Designing a minibinder against a RelE/ParE family toxin

An arginine stood at the end of an exposed strand on the target, just where the chain turned into a helix, offering a partner both its backbone and its positive charge. The target was a bacterial RelE/ParE family toxin from a type II toxin-antitoxin system, and the partner was a 64-residue minibinder. All structures and outcomes here were predicted rather than measured, so real binding may differ.

Target sequence: MAAGEVKRHEGRQAATEVTEVIAQTSMTRIVVTRNALADIERLVDFLAPALAVESSRTAGLIANGLEILATHPAVGRPVQKNLRELVISRGATGYVALYRFDANADIAVILALRHQREAGYSPH

Starting binder: MSKVVIVNSLSKELREYLESKGFTSIIELDGEEALEVIGPGPAIAVNAKTLEEYKKKIDEELRR

Co-folded model of the target and the binder:
């Protein structure tokens, strides 16, 4: 009981930390969807009880990667009409963020995240 | 700076209402909900199912 709740709590705290880091430096507005926050929590929670240091590094890596969209929102690889993927990697470990950039409104909408080795994005 | 509103779904009636309230940038997420809006300037996110719910929530946000 308690271990499962602690694990979910750490992922939620890490997701909150990611949004706070982006807020400090953002110039383009970044919208984080419910699905994207759930993905961040999932990616951090995969590591959390056994690898607390790795969980903190994962949150930092994702936050720093998404922060690039605040100044370079069109940097991601186009994958469909209005959809882009941003690769966030360090060495052999990496994540992919699916996002949409609305240039007229200067807003990047983060739709989902996955580990680079996952076959696709998780439904929520 | 223009007022920005993000909504999970958008109808013609909702767009007209938002424009009447001074929103100049209206972003619709095709049913997906926005939980965080980060960046400079005023922006709000409203997730609702009916026009009346949207109006109520938007009016509440504007009173802040």
């Amino acid at each position: 009981m308690a271990a499962g709740e602690v694990k979910r709590h750490e992922g939620r705290q890490a997701a909150t930390e990611v949004t706070e880091v982006i807020a400090q430096t953002s110039m383009t507005r970044i919208v984080v969807t419910r699905n994207a926050l759930a993905d961040i929590e999932r990616l951090v929670d995969f590591l959390a009880p056994a690898l607390a240091v790795e969980s903190s590094r994962t949150a930092g890596l994702i936050a720093n990667g998404l922060e690039i969209l605040a100044t370079h929102p069109a940097v991601g690889r186009p994958v469909q009409k209005n959809l882009r993927e941003l690769v966030i990697s360090r060495g052999a470990t990496g994540y992919v963020a699916l996002y949409r950039f609305d240039a007229n409104a200067d807003i990047a909408v983060i739709l989902a995240l996955r580990h680079q080795r996952e076959a696709g994005y998780s439904p929520h | 700076m223009s007022k920005v509103v993000i909504v999970n779904s958008l109808s013609k009636e909702l767009r007209e209402y938002l424009e009447s309230k001074g929103f100049t940038s209206i972003i619709e997420l095709d049913g997906e909900e926005a939980l965080e809006v980060i960046g400079p300037g005023p922006a709000i996110a409203v997730n609702a199912k009916t026009l009346e719910e949207y109006k109520k929530k938007i009016d509440e946000e504007l009173r802040r």

In the starting model, binder residues 35 to 38 paired with that strand through backbone hydrogen bonds to target Val32 and Ile30. Binder Glu33 met the arginine, target Arg34, while several binder residues gathered around target Arg29 at the strand's other end. A script made each trial's changes on the best design so far, called the baseline.

Trial 1, p.Leu35Val, scored above the baseline. In the binder's pairing strand, leucine had bonded to the backbone of target Val32 and rested against Arg34 and Leu37. Valine kept all of this and added packing against target Val32 and Thr33. Its branched side chain suits strands, which may have helped it settle in. The change was kept.

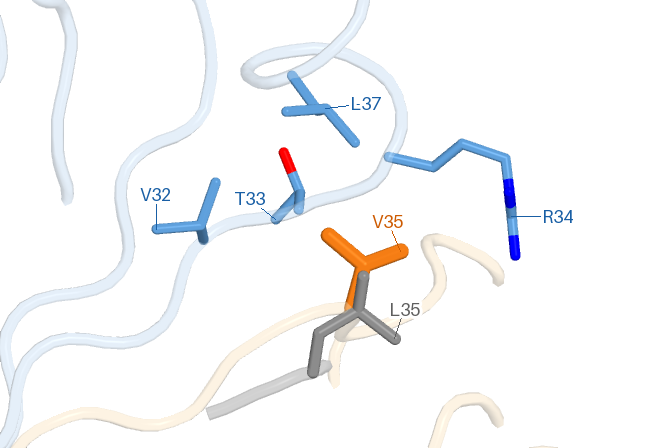
The p.Leu35Val change, with the old side chain gray, the new one orange, and target Val32, Thr33, Arg34 and Leu37 blue. Throughout, dashed lines are the polar contacts of just the one model drawn; some don't hold up in repeat predictions, and the text doesn't count them.

Trial 2, p.Asp30Glu, ranked level with the baseline and was not kept. The binder's loop aspartate had formed a salt bridge with target Arg100, which the longer glutamate only grazed. That bridge apparently contributed little.

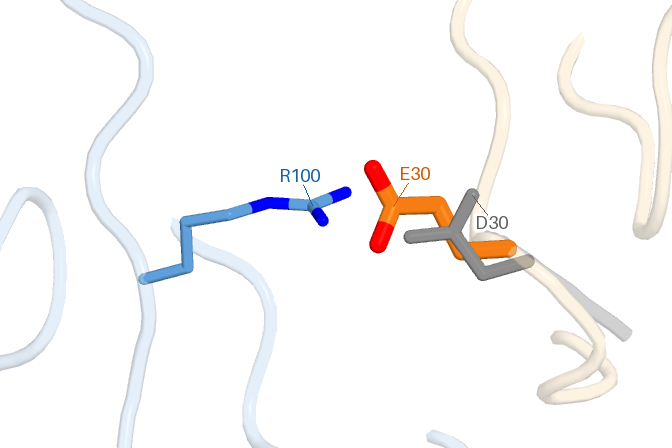
The p.Asp30Glu change beside target Arg100.

Trial 3, p.Glu33Leu, ranked far worse. Binder Glu33 had held target Arg34 through both a backbone hydrogen bond and a salt bridge. With leucine, the binder could not be placed reliably, plausibly because a hydrocarbon side chain cannot complement the arginine's charge.

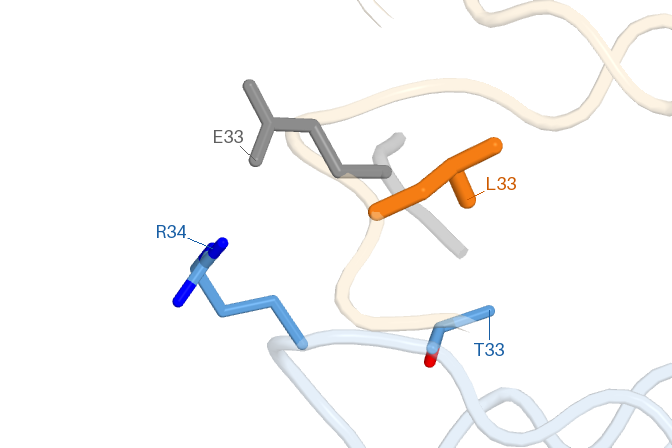
The p.Glu33Leu change overlaid on the earlier pose, near target Thr33 and Arg34.

Trial 4, p.Glu33Ser + p.Ala34Leu + p.Val37His, was strongly disfavored by the calculation. It removed the charge facing target Arg34, enlarged a loop alanine that had skimmed the target strand, and put a polar ring where binder Val37 had met target Val31. No dependable complex emerged, and the effects could not be separated.

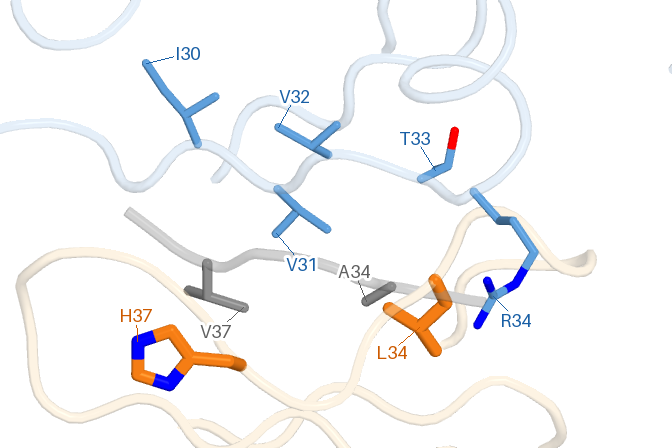
The p.Ala34Leu + p.Val37His changes overlaid on the earlier pose, along target Ile30 to Arg34.

Trial 5, p.Val4Leu + p.Gly39Ala + p.Pro42Glu, scored far below the baseline. All three binder positions had bordered target Arg29: Val4 packed against it, Gly39 brushed it, and the Pro42 backbone hydrogen-bonded to it. The variant's placement was uncertain, perhaps because of crowding or a reshaped loop.

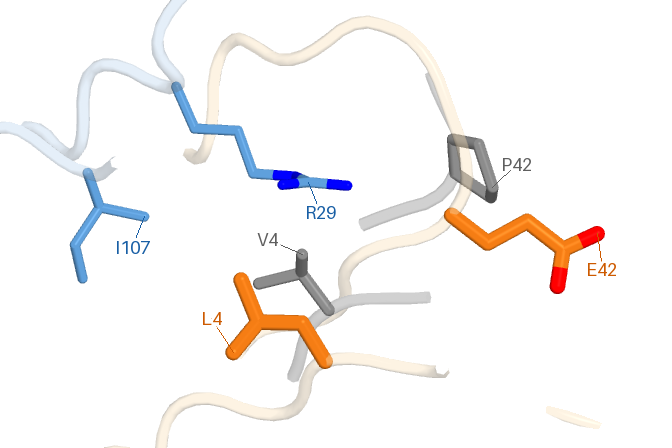
The p.Val4Leu + p.Pro42Glu changes with target Arg29 and Ile107.

Trial 6, p.Ile38Ala, left the ranking about the same and was not adopted. In the baseline, this strand isoleucine's only steady contact was a backbone bond to target Ile30. Alanine preserved it and nestled against target Ile22 and Ala23, while the backbone of binder Gly41 gained a bond to target Arg29. A large side chain seemed unnecessary here.

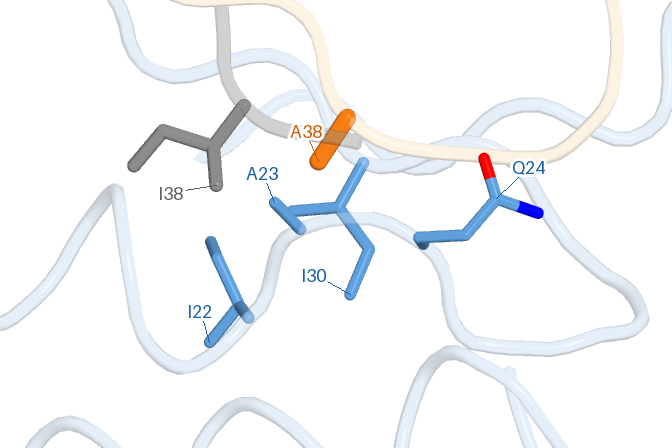
The p.Ile38Ala change among target Ile22, Ala23, Gln24 and Ile30.

Trial 7, p.Gly31Asp + p.Pro40Ser, ranked much worse. Binder Gly31 had no consistent target contact, whereas Pro40 had leaned on target Met27 and bonded through its backbone to Arg29. The prediction found no convincing arrangement. Glycine permits unusual turns and proline stiffens them, so either replacement might have disturbed its loop.

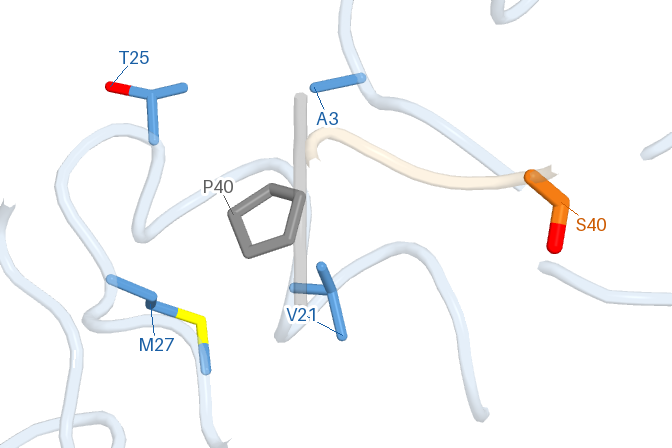
The p.Pro40Ser change overlaid on the earlier pose, with target Ala3, Val21, Thr25 and Met27.

Trial 8, p.Gly41Leu + p.Ala43Asp, was heavily disfavored. Binder Gly41, in a loop, had lightly touched target Arg29, and Ala43, in the following strand, had packed against it. Offering that arginine an acid might look attractive, but the complex became uncertain, possibly because these positions had little spare room.

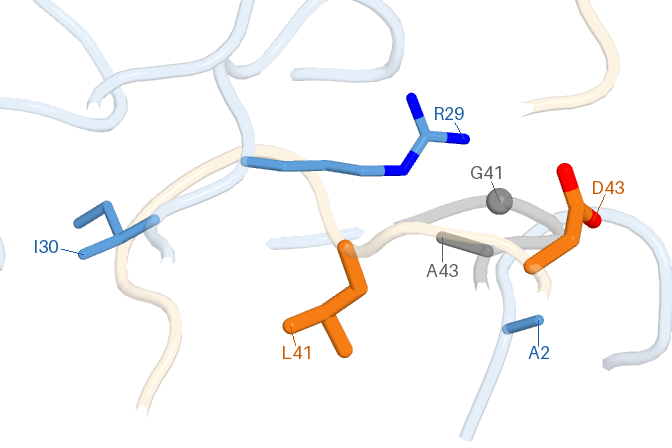
The p.Gly41Leu + p.Ala43Asp changes overlaid on the earlier pose, near target Ala2, Arg29 and Ile30.

Trial 9, p.Glu33Ala + p.Ile38Ser, scored far below the baseline. Alanine could not form the salt bridge to target Arg34, and serine brought a hydroxyl to the strand position paired with target Ile30, in largely nonpolar surroundings. Either could have hurt, and there was no trustworthy pose to decide between them.

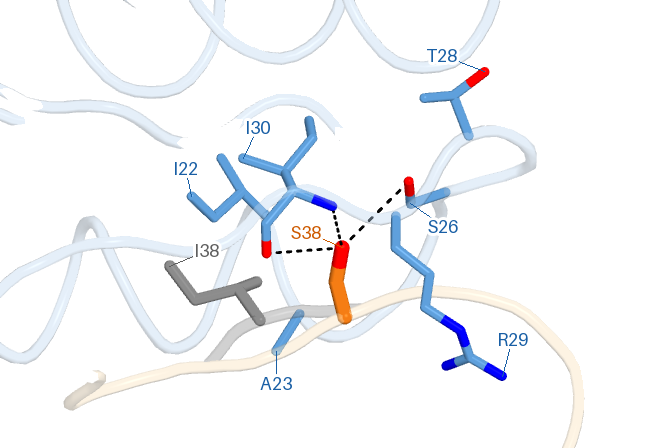
The p.Ile38Ser change, with target residues including Ile22, Ala23 and Ile30.

Trial 10, p.Glu32Gln + p.Glu33Ser, ranked worse. Binder Glu32 had made only glancing contacts in the baseline, while glutamine packed against target Thr33 and hydrogen-bonded to it. Binder Ser33 retained the backbone bond to target Arg34 but lacked the salt bridge, a loss that probably outweighed the new contacts.

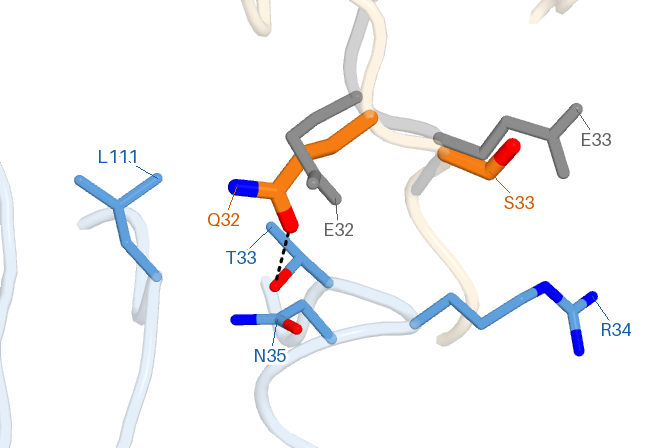
The p.Glu32Gln + p.Glu33Ser changes with target Thr33, Arg34, Asn35 and Leu111.

Trial 11, p.Pro42Ala, roughly tied with the baseline, which stayed in place. The binder loop's backbone bond to target Arg29 faded to a light touch, suggesting that neither this bond nor the proline ring was essential.

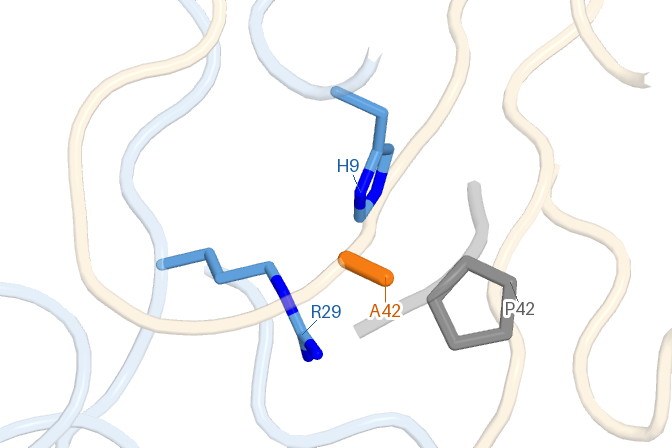
The p.Pro42Ala change with target His9 and Arg29.

Trial 12, p.Val37Ile + p.Gly39Ala, was disfavored by the calculation. Binder residue 37 shifted its packing from target Val31 to Arg29, binder Ala39 only skimmed target Ser26 and Arg29, and binder Ile38 gained packing on target Ile30. These contacts did not clearly explain the decline.

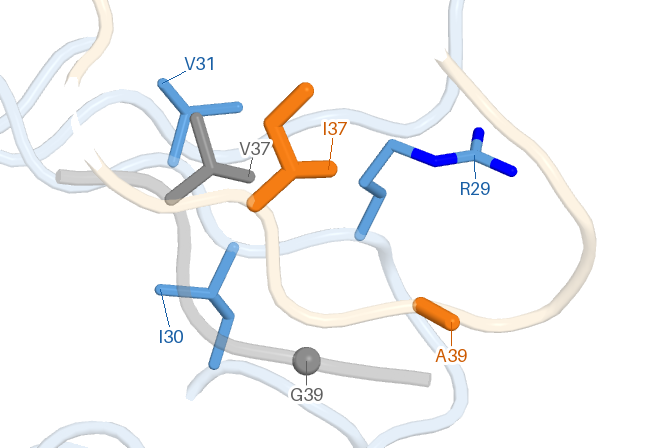
The p.Val37Ile + p.Gly39Ala changes along target Arg29, Ile30 and Val31.

Trial 13, p.Glu36Pro + p.Pro42Lys, ranked far worse. Binder Glu36 had packed against target Val32 and paired with its backbone. Proline lacks the amide hydrogen used in strand pairing, and lysine brought positive charge near target Arg29. Either might explain why the binder found no reliable position.

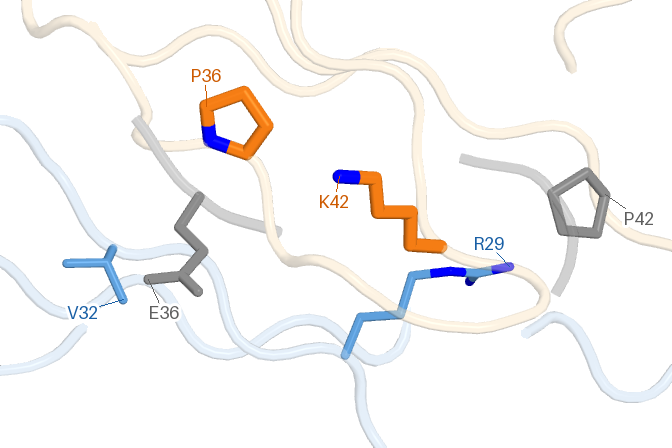
The p.Glu36Pro + p.Pro42Lys changes overlaid on the earlier pose, with target Arg29 and Val32.

Trial 14, p.Leu29Ile, scored on a par with the baseline and was set aside. Both side chains reached from the binder loop to target Val109, as suits similar hydrophobic residues. Binder Glu28 lost its backbone bond to target Arg100 at no evident cost.

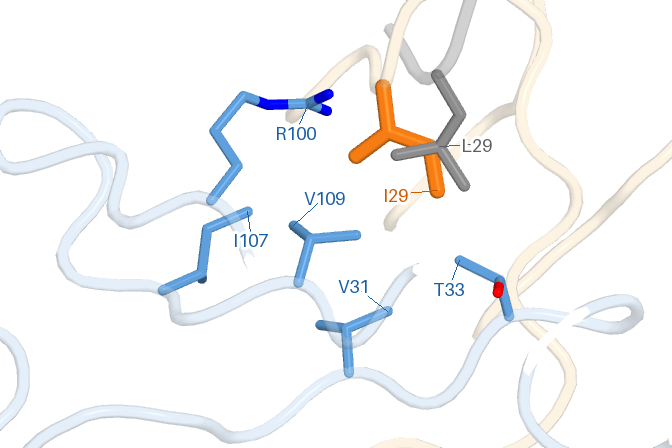
The p.Leu29Ile change among target Val31, Thr33, Arg100, Ile107 and Val109.

Trial 15, p.Ile6Asn + p.Glu28Asp + p.Gly41Phe, fell far below the baseline. A polar residue replaced the binder strand isoleucine lying against target Val31, the acid near target Arg100 shortened, and a bulky ring replaced the glycine beside target Arg29. Lost hydrophobic packing or crowding could have been responsible, but the pose was too uncertain to tell.

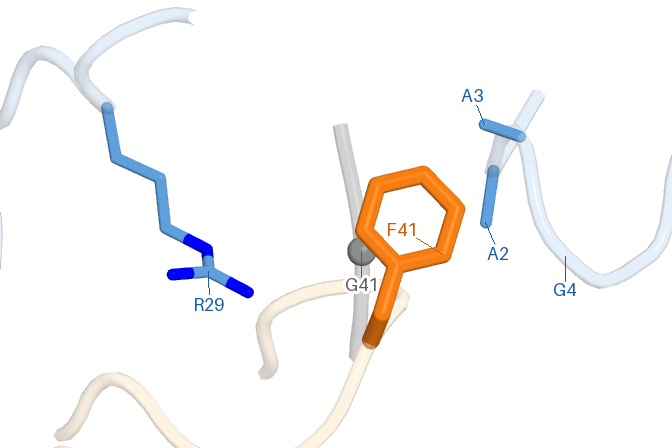
The p.Gly41Phe change overlaid on the earlier pose, near target Ala2, Ala3, Gly4 and Arg29.

Trial 16, p.Asp30Glu + p.Glu32Phe + p.Ile38Ala, was favored by the calculation. Where binder Glu32 had hardly engaged, phenylalanine packed against target Thr33, Asn35 and Leu111. Binder Glu30 gave up the bridge to target Arg100, and binder Ala38 again met target Ile22 and Ala23. Those two changes had each been neutral alone, so the ring covering a partly nonpolar patch was a plausible explanation, though it was never tested separately. All three were carried forward.

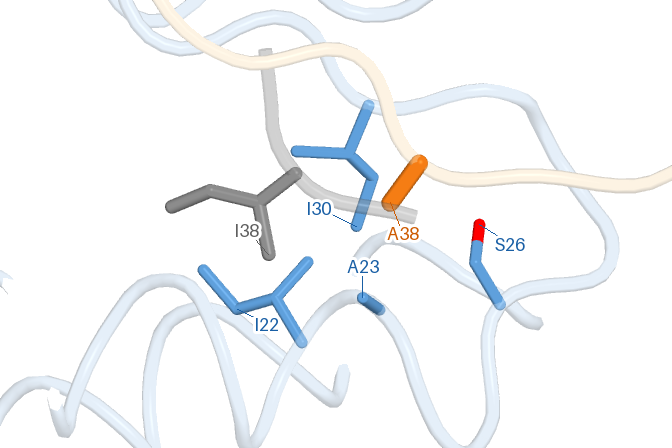
The p.Ile38Ala change with target Ile22, Ala23, Ser26 and Ile30.

Trial 17, p.Glu28Asp + p.Glu36Tyr, ranked better than the new baseline. Binder Tyr36 preserved the strand pairing and the packing on target Thr19 and Val32, while adding contact with Ala23 and a hydrogen bond to the Thr19 backbone. Binder Asp28 lost the backbone bond to target Arg100, and binder Val4 came away from target Arg29. Tyrosine's ring and hydroxyl may have outweighed these losses, but the changes were tested together, and both were kept.

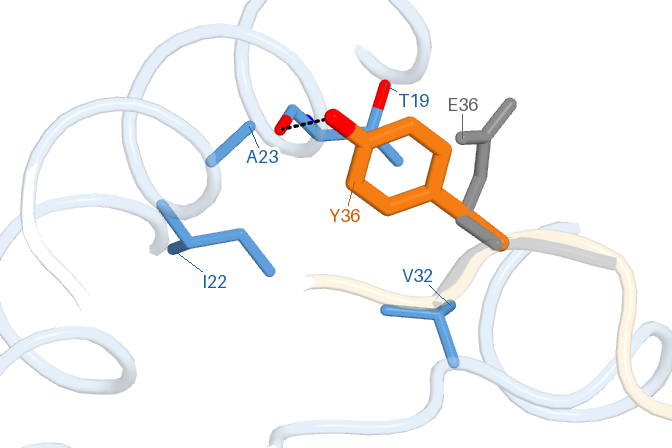
The p.Glu36Tyr change among target Thr19, Ile22, Ala23 and Val32.

The best design overall carried p.Glu28Asp + p.Asp30Glu + p.Glu32Phe + p.Leu35Val + p.Glu36Tyr + p.Ile38Ala. It ranked far better than the start and had a confidently predicted interface, in which binder Glu30 did form a salt bridge with target Arg100.

Final binder: MSKVVIVNSLSKELREYLESKGFTSIIDLEGFEAVYVAGPGPAIAVNAKTLEEYKKKIDEELRR

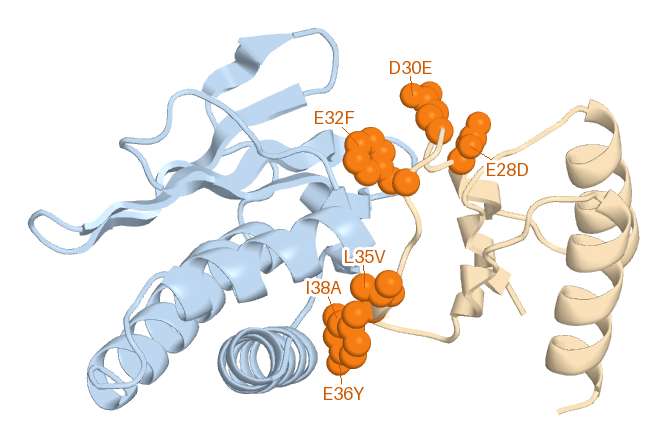
The final complex, with the target pale blue, the binder pale orange, and side chains differing from the start as orange spheres.

For this target, the predictions favored a binder strand paired with target Ile30 and Val32, carrying valines at 35 and 37 and either alanine or isoleucine at 38. They also favored glutamate at binder position 33, facing target Arg34, since every variant without it ranked lower. The best design added aromatic residues, each introduced alongside other changes: binder Phe32 toward target Leu111 and binder Tyr36 toward target Thr19. Hydrophobic support came from binder Ile27 on target Ile107, leucine or isoleucine at 29 on target Val109, and binder Pro40 on target Met27, while bonds to target Arg100 appeared dispensable.

The clearest thing to avoid was removing the charge at binder position 33. On the weaker evidence of combined changes, the predictions also disfavored proline in the pairing strand, polar residues at binder positions 6, 37, 38 and 40, and larger side chains at 39, 41 and 43, where the binder wrapped around target Arg29.